User: How does this starting nanobody sit on its target, a nucleotidyltransferase domain-containing protein from Cyanophyceae?

Target: MNSSQLKPILQKLKQSLFGLYQDKLEAIILYGSQARGDAKEFSDIDILVILKRQINPYQEIDKTSNIIYEICQEYDVLISRHFISAENFETTNTPFIHNVKKEGIYL

Starting design: EVQLVESGGGLVQPGGSLRLSCAASGFLFNLSNMHWVRQAPGKGLEWIGRIVGSLLKDYAPSLKSLVTISRDNSKNTLYLQMNSLRAEDTATYYCVRVEQIFLDDPEEHWGQGTTVTVSS

Predicted starting complex, target first:
Amino acid sequence: MNSSQLKPILQKLKQSLFGLYQDKLEAIILYGSQARGDAKEFSDIDILVILKRQINPYQEIDKTSNIIYEICQEYDVLISRHFISAENFETTNTPFIHNVKKEGIYL
Amino acid sequence: EVQLVESGGGLVQPGGSLRLSCAASGFLFNLSNMHWVRQAPGKGLEWIGRIVGSLLKDYAPSLKSLVTISRDNSKNTLYLQMNSLRAEDTATYYCVRVEQIFLDDPEEHWGQGTTVTVSS
Repeated sequence: MNSSQLKPILQKLKQSLFGLYQDKLEAIILYGSQARGDAKEFSDIDILVILKRQINPYQEIDKTSNIIYEICQEYDVLISRHFISAENFETTNTPFIHNVKKEGIYL
Repeated sequence: EVQLVESGGGLVQPGGSLRLSCAASGFLFNLSNMHWVRQAPGKGLEWIGRIVGSLLKDYAPSLKSLVTISRDNSKNTLYLQMNSLRAEDTATYYCVRVEQIFLDDPEEHWGQGTTVTVSS
């Protein structure tokens, strides 16, 4: 997916997540092939949602299901989302977090 | 229209402290990646640091113990706290909004700057 196709999707996603989380939202990071610029047709849009307080990631997936579904239907895309607290993002030393810090783009 | 207006500069004695402000408008401030950058007279731009939301921050290593970046999202205002000021901190200080939603067309918006002079 090229940059011009991706822009309106990411803007809608950012606006919708901010509407839901407001001051709890610390950051949204685009990562994976879309962030690297090597995405193929039908590649997922991979995002990491960073929240300010400790959270249960499975509850956050449930909370965002309608938002993600509506965007996926409107734009005919797939969005993969993960959630982490700001504290855990700073302190966790896994290959996944390392790659997000290396290649990720803050939205 | 994106606008960034820095304030709080002025004359400060060595060893003193100063807090700069950056009033922001025309964009979603709460999620914006905000930076402080300075330019000493006759020198190039020097990156000071950034703040993403209100918690995730990065600083230039040489300045890490001397500066703190913070924001007040209810006032759309970015802050730079500077301590133990030295003559070499004399510069024009800019707040900068960086929008990198698109790899091939990143946007930067700069304020006009506020001047800090550290002198006896």

Advisor: The structures and binding outcomes here all come from computation, and none is measured. Numbering is sequential along each chain, with no antibody scheme.

In the binder's CDR1 loop, Leu28, Asn30 and Leu31 gather around target Phe18. In CDR2, the backbone from Gly53 to Leu56 hydrogen-bonds to target Glu26, while side chains meet target Lys52, Phe89, Glu90 and Tyr106. In CDR3, Glu99 forms a salt bridge with target Lys14, and Ile101 and Phe102 lie against the target's N-terminal helix.

User: What does Leu55→Phe do in the binder?

Advisor: It underperforms the starting design in silico. Like leucine, phenylalanine bonds through its backbone to target Glu26 and rests against Glu26 and Lys52. The ring finds no new partner, though the contacts don't explain the decline.

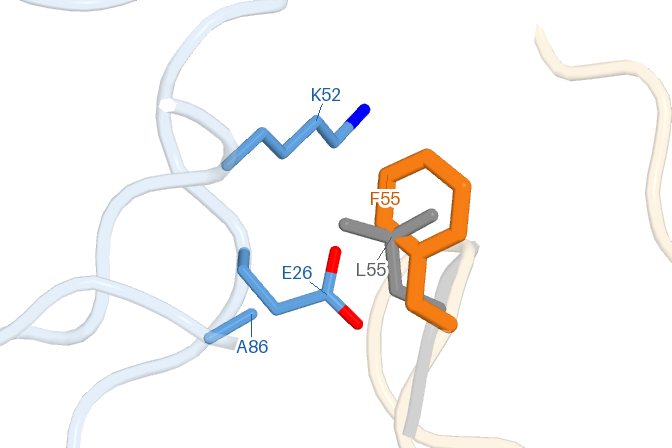
Leu55→Phe beside target Glu26, Lys52 and Ala86, with the old side chain gray, the new one orange and target residues blue. Here and below, any dashes link polar atoms that lie close in one sampled model; the description keeps to bonds found in a majority of the models.

User: What about Leu28→Tyr, Asn30→Ser, Val52→Leu and Glu99→Ser together?

Advisor: By the model, this variant is less likely to bind than the start. Tyr28 loses target Phe18, which Ser30 still touches, and Ser99 gives up the salt bridge to target Lys14. Leu52 adds target Ala27 alongside Tyr106. The losses may outweigh the gains, but no substitution can be blamed alone.

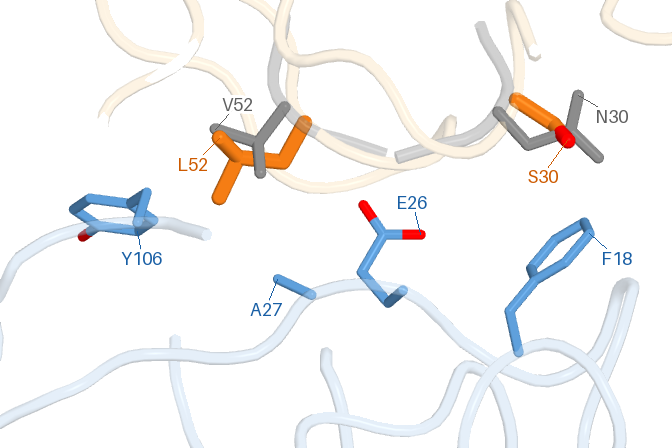
Val52→Leu and Asn30→Ser with target Phe18, Glu26, Ala27 and Tyr106.

User: And Leu55→Ile?

Advisor: This substitution is expected to help, giving the best design so far. Isoleucine keeps leucine's contacts and adds target Ala86, while binder Ile101 picks up target Gln11. The two side chains are isomers, so branching nearer the backbone probably fits this surface better.

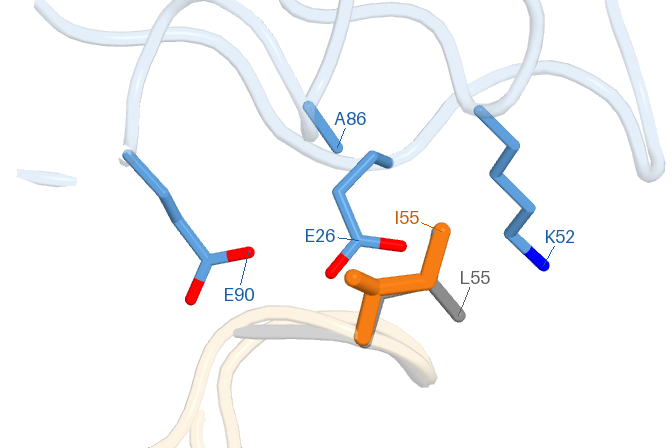
Leu55→Ile beside target Glu26, Lys52, Ala86 and Glu90.

User: How does Ile55→Arg compare?

Advisor: It is far less likely to bind, by the model. Isoleucine sits against target Glu26, Lys52 and Ala86, but with arginine the binder cannot be placed reliably. Despite the nearby glutamates, a long, positive side chain may be unwelcome beside target Lys52.

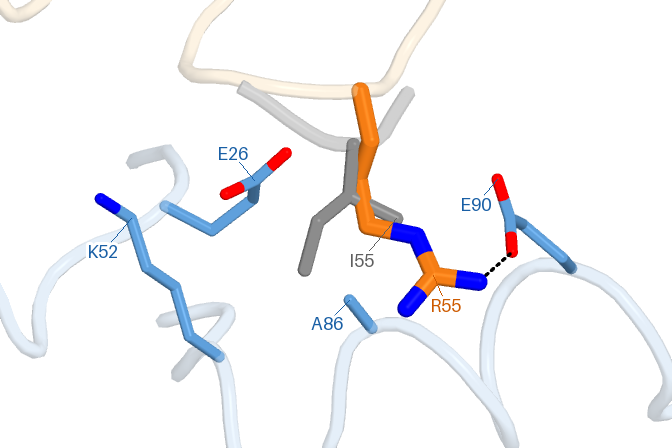
Ile55→Arg with target Glu26, Lys52, Ala86 and Glu90.

User: What happens with Ile55→Lys?

Advisor: Lysine underperforms badly in silico, so Ile55 stays. Again no dependable binding arrangement emerges. Like arginine, it replaces a compact hydrophobic group with a flexible, charged one, which plausibly spoils the fit between target Lys52 and Ala86.

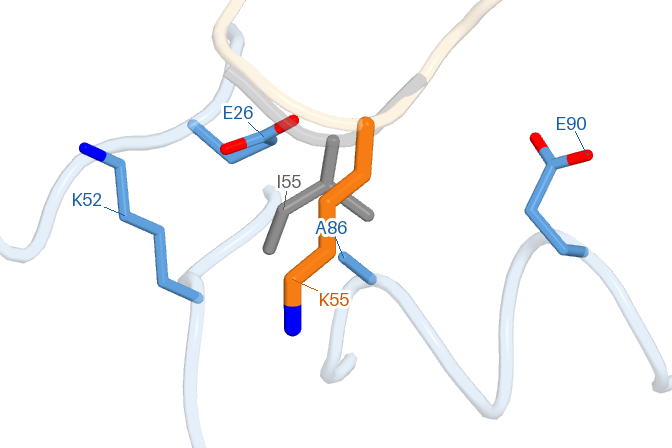
Ile55→Lys near target Glu26, Lys52, Ala86 and Glu90.

User: What does the neighboring substitution Leu56→Gln do?

Advisor: It is expected to hurt greatly. In the best design so far, Leu56 nestles among target Glu26, Ile50, Phe89 and Glu90. With glutamine, the binder's position becomes uncertain. Target Ile50 and Phe89 are nonpolar and probably offer an amide little in return for shedding water.

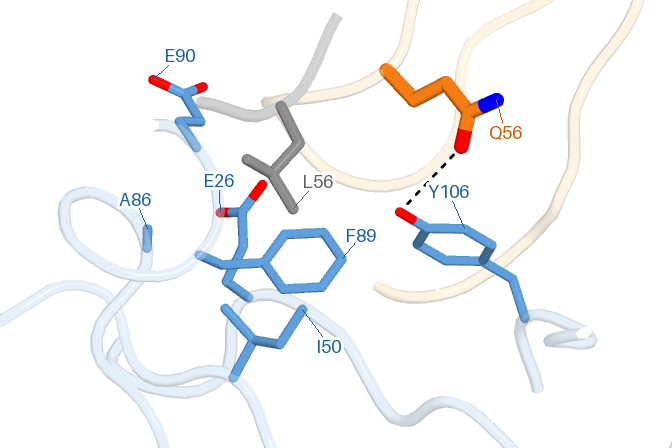
Leu56→Gln among target Glu26, Ile50, Phe89 and Glu90.

User: And Leu56→Asp?

Advisor: The model makes binding much less likely, and Leu56 is kept. No trustworthy complex replaces the one built around leucine. Aspartate is shorter and negatively charged, so it may both forfeit the contact with target Ile50 and Phe89 and repel Glu26 and Glu90.

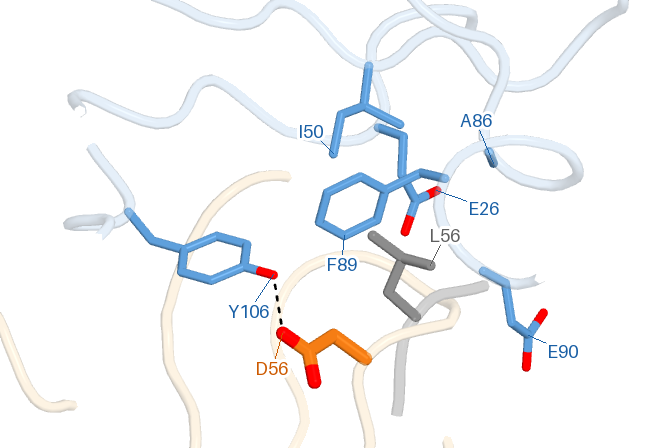
Leu56→Asp among target Glu26, Ile50, Phe89 and Glu90.

User: How does the trial combining Leu31→Pro, Glu99→Met, Ile101→Leu and Phe102→Tyr fare?

Advisor: It underperforms the best design so far in silico. Pro31 keeps target Phe18 but loses Lys14 and Leu25, and Met99 cannot form the salt bridge. Leu101 trades target Leu10 for Lys7, while Tyr102 shifts from target Lys7 to Ser3, Leu6 and Gln34. Reduced CDR1 contact could be responsible, but the effects are entangled.

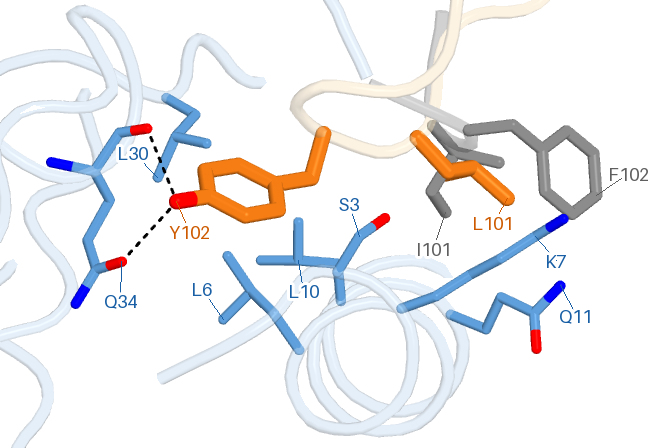
Phe102→Tyr and Ile101→Leu near target Ser3, Leu6, Lys7, Gln11 and Gln34, with the old binder laid onto the new pose.

User: What about Ser32→Ala, Ser54→Thr, Ile101→Val and Leu103→Arg?

Advisor: Together they outperform the best design so far in silico, and all are carried forward. Thr54 keeps serine's hydrogen bonds and also leans against target Lys52. Val101 moves from target Leu10 and Gln11 to Lys7. Arg103 leaves target Leu6, Leu10 and Leu30, stays against Ile105, and hydrogen-bonds to the backbone of target Glu103. Binder position 32 has no lasting contact either way.

No single substitution can take the credit. Binder Glu99 also loses its salt bridge, suggesting that this pairing is dispensable.

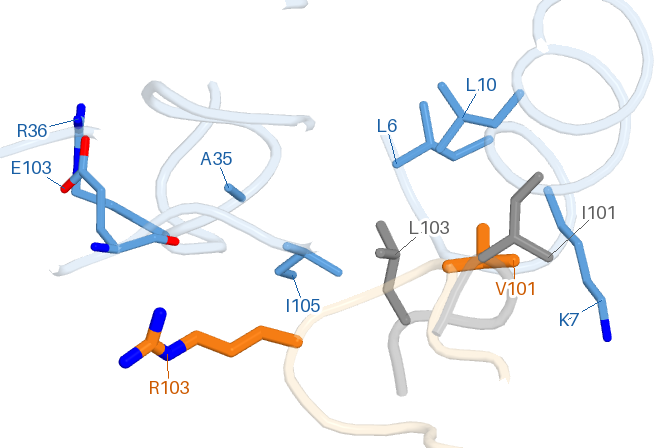
Leu103→Arg and Ile101→Val near target Lys7, Leu10, Glu103 and Ile105, with the old binder laid onto the new pose.

User: What is the effect of Arg50→Phe in CDR2?

Advisor: It is expected to hurt, so Arg50 remains. Both side chains lie against target Tyr106, but binder Thr54 loses its close packing with target Lys52. Arginine's flat, charged end may suit the tyrosine better than another ring does, though the contacts don't establish that.

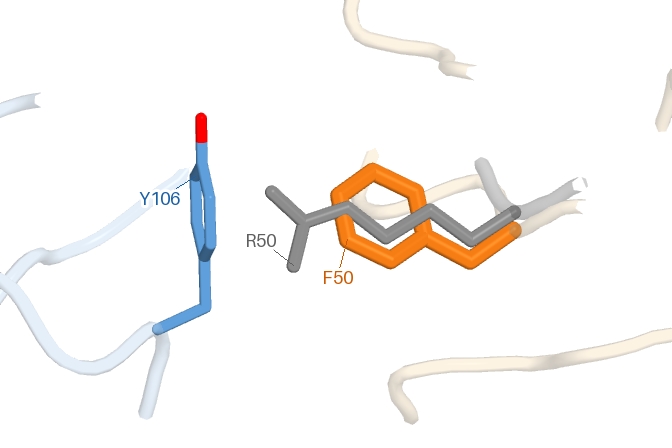
Arg50→Phe next to target Tyr106.

User: How about Leu56→Phe?

Advisor: It underperforms by a wide margin in silico and is dropped. The ring retains leucine's neighbors and reaches target Ala27 and Tyr106, but the backbone bond from position 56 to target Glu26 disappears. Binder Thr54 and Ile55 both lose target Lys52, although Thr54 gains a bond to Glu26. The added bulk seems to pry CDR2 out of place, so touching more of the target need not help.

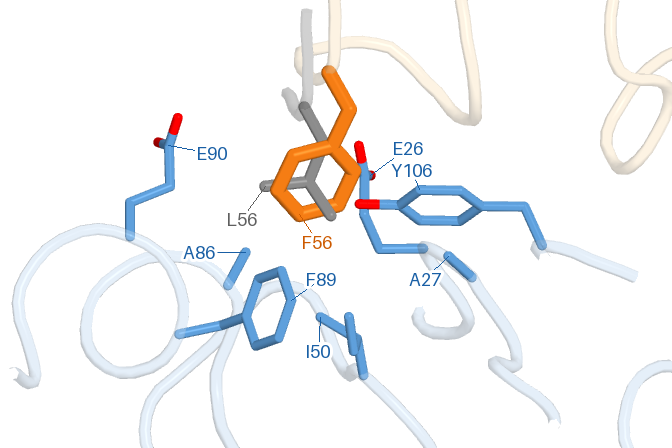
Leu56→Phe with target Glu26, Ala27, Ile50, Phe89, Glu90 and Tyr106.

User: What does Glu107→Phe do in CDR3?

Advisor: Binding becomes less likely, by the model, and Glu107 stays. In the best design so far, this glutamate forms a salt bridge with target Lys7. Phenylalanine makes no persistent contact, so the likely cost is a charge pair lost without compensation.

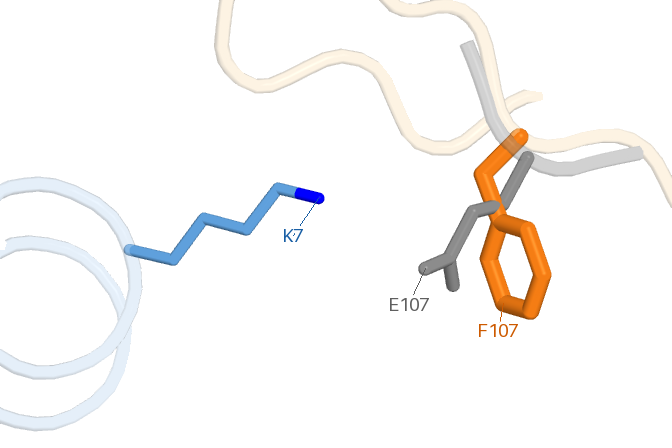
Glu107→Phe beside target Lys7.

User: And Ile55→His?

Advisor: This is expected to hurt severely. Histidine keeps the backbone bond to target Glu26 and adds another hydrogen bond to it, but loses isoleucine's packing against Glu26, Lys52 and Ala86. Binder Thr54 also lets go of target Lys52. A polar bond appears to be a poor exchange for a snug nonpolar fit here.

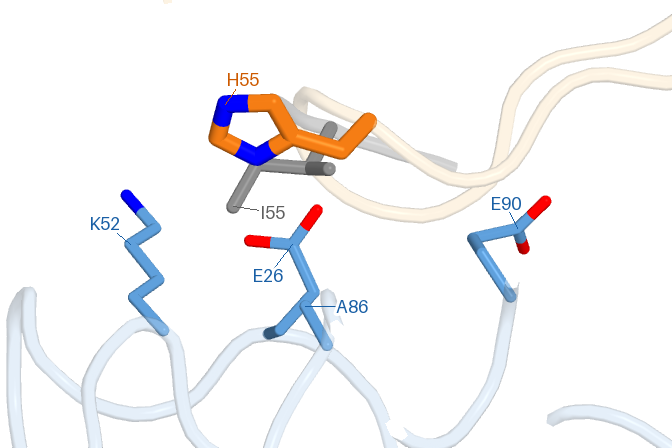
Ile55→His with target Glu26, Lys52, Ala86 and Glu90.

User: How does Ile55→Tyr do?

Advisor: Tyrosine underperforms isoleucine in silico, leaving Ile55 in place. It holds on to target Glu26 and Lys52 but misses Ala86, and binder Thr54 no longer presses against Lys52. Phenylalanine also misses Ala86, which suggests that shape matters more than size at this position.

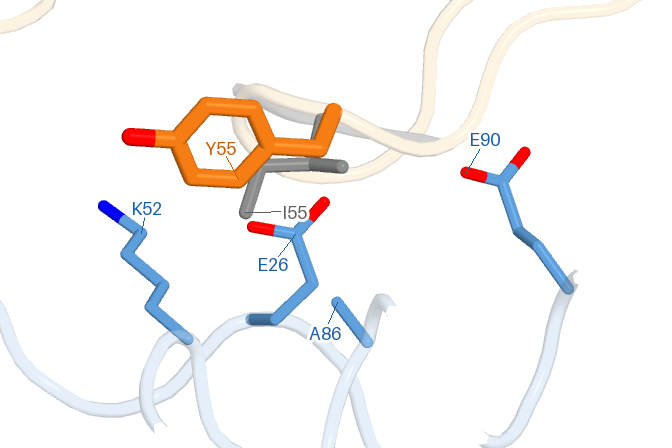
Ile55→Tyr beside target Glu26, Lys52, Ala86 and Glu90.

User: What comes of Leu31→Val, Ile55→Lys, Phe102→Met and Glu107→Lys together?

Advisor: The variant is far less likely to bind, by the model, and none of it is kept. Its placement is too uncertain to assign new contacts. Ile55→Lys is already very damaging alone in an earlier design, and Lys107 puts a positive charge where glutamate pairs with target Lys7. The effects of replacing Leu31, by target Phe18, and Phe102, by target Ser3 and Leu6, can't be separated out.

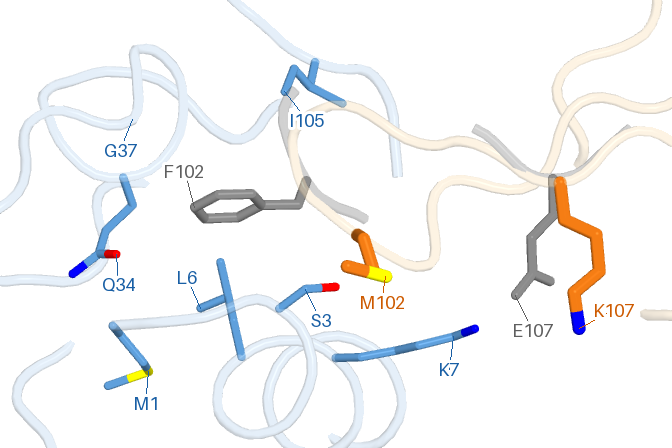
Phe102→Met and Glu107→Lys near target Ser3, Leu6 and Lys7, with the variant laid onto the earlier design's pose.

User: What about Phe102→Thr?

Advisor: It is expected to help, and the variant becomes the best design so far. Phenylalanine touches target Ser3 and Leu6, whereas threonine touches only Ser3, but binder Val101 now reaches target Leu10. The smaller residue may let CDR3 settle more comfortably against the helix.

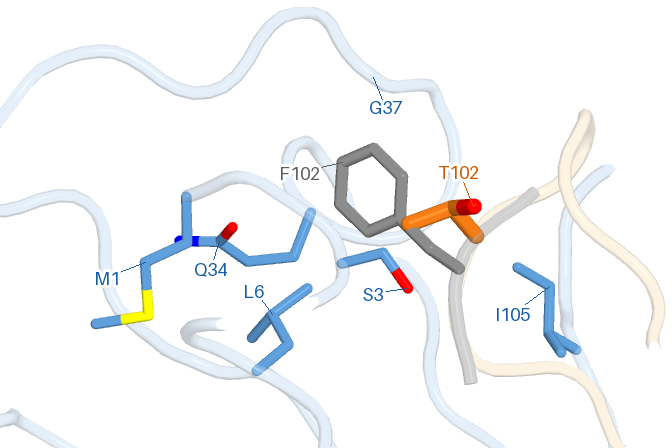
Phe102→Thr with target Met1, Ser3, Leu6 and Gln34.

User: And the combination of Val52→Asp, Leu56→Gly, Glu99→Asn and Thr102→Ser?

Advisor: It underperforms heavily in silico, with no credible docked arrangement. Beforehand, Val52 meets target Ala27 and Tyr106, Leu56 meets target Ile50 and Phe89, Glu99 hydrogen-bonds to target Gln11, and Thr102 touches target Ser3. Stripping hydrophobic side chains from CDR2 is a plausible cause, given the other Leu56 variants, but this trial doesn't isolate it.

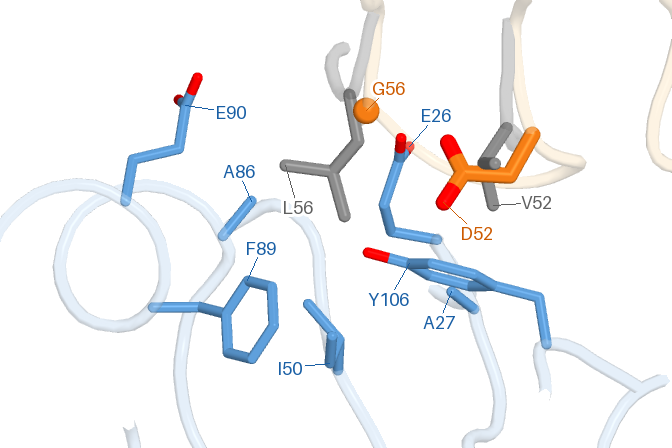
Leu56→Gly and Val52→Asp near target Ala27, Ile50, Phe89 and Tyr106, with the variant laid onto the earlier design's pose.

User: Which design is best overall?

Advisor: It is the one carrying Ser32→Ala, Ser54→Thr, Leu55→Ile, Ile101→Val, Phe102→Thr and Leu103→Arg. It far outperforms the start in silico, and its interface is predicted with confidence.

Final design: EVQLVESGGGLVQPGGSLRLSCAASGFLFNLANMHWVRQAPGKGLEWIGRIVGTILKDYAPSLKSLVTISRDNSKNTLYLQMNSLRAEDTATYYCVRVEQVTRDDPEEHWGQGTTVTVSS

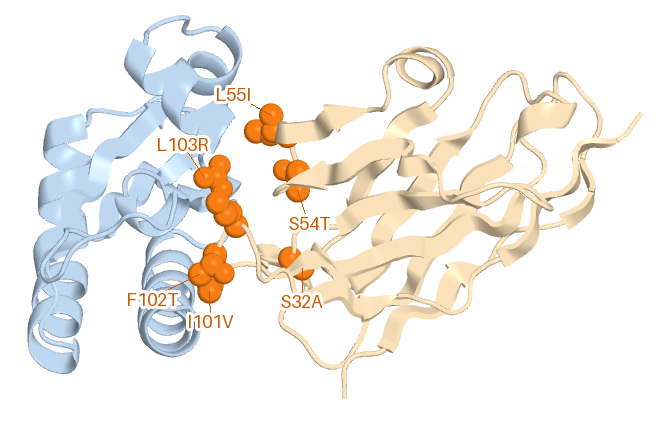
The whole final complex, with the target pale blue, the binder pale orange and side chains that differ from the start as orange spheres.

User: What does this target want from a binder?

Advisor: The predictions favor a CDR2 whose backbone bonds to target Glu26, supported by medium-sized aliphatic side chains. Binder position 55 does best with isoleucine, which reaches target Ala86, and position 56 with leucine, against target Ile50 and Phe89. Nearby, Thr54 offers target Lys52 a hydrogen bond, while Arg50 and Val52 meet target Tyr106.

In CDR1, the favored design keeps nonpolar Leu28 and Leu31 on target Phe18, and Asn33 bonds to the backbone of target Tyr106 and Leu107. In CDR3, it sets small side chains, Val101 and Thr102, against the N-terminal helix, with Glu99 bonding to target Gln11 and acidic Glu107 pairing with target Lys7.

The predictions argue against positive or aromatic residues at binder position 55, polar, acidic or bulkier ones at 56, and phenylalanine in place of Arg50 or Glu107. Extra contacts appear to be worth little if they disturb how CDR2 sits on target Glu26 and Lys52.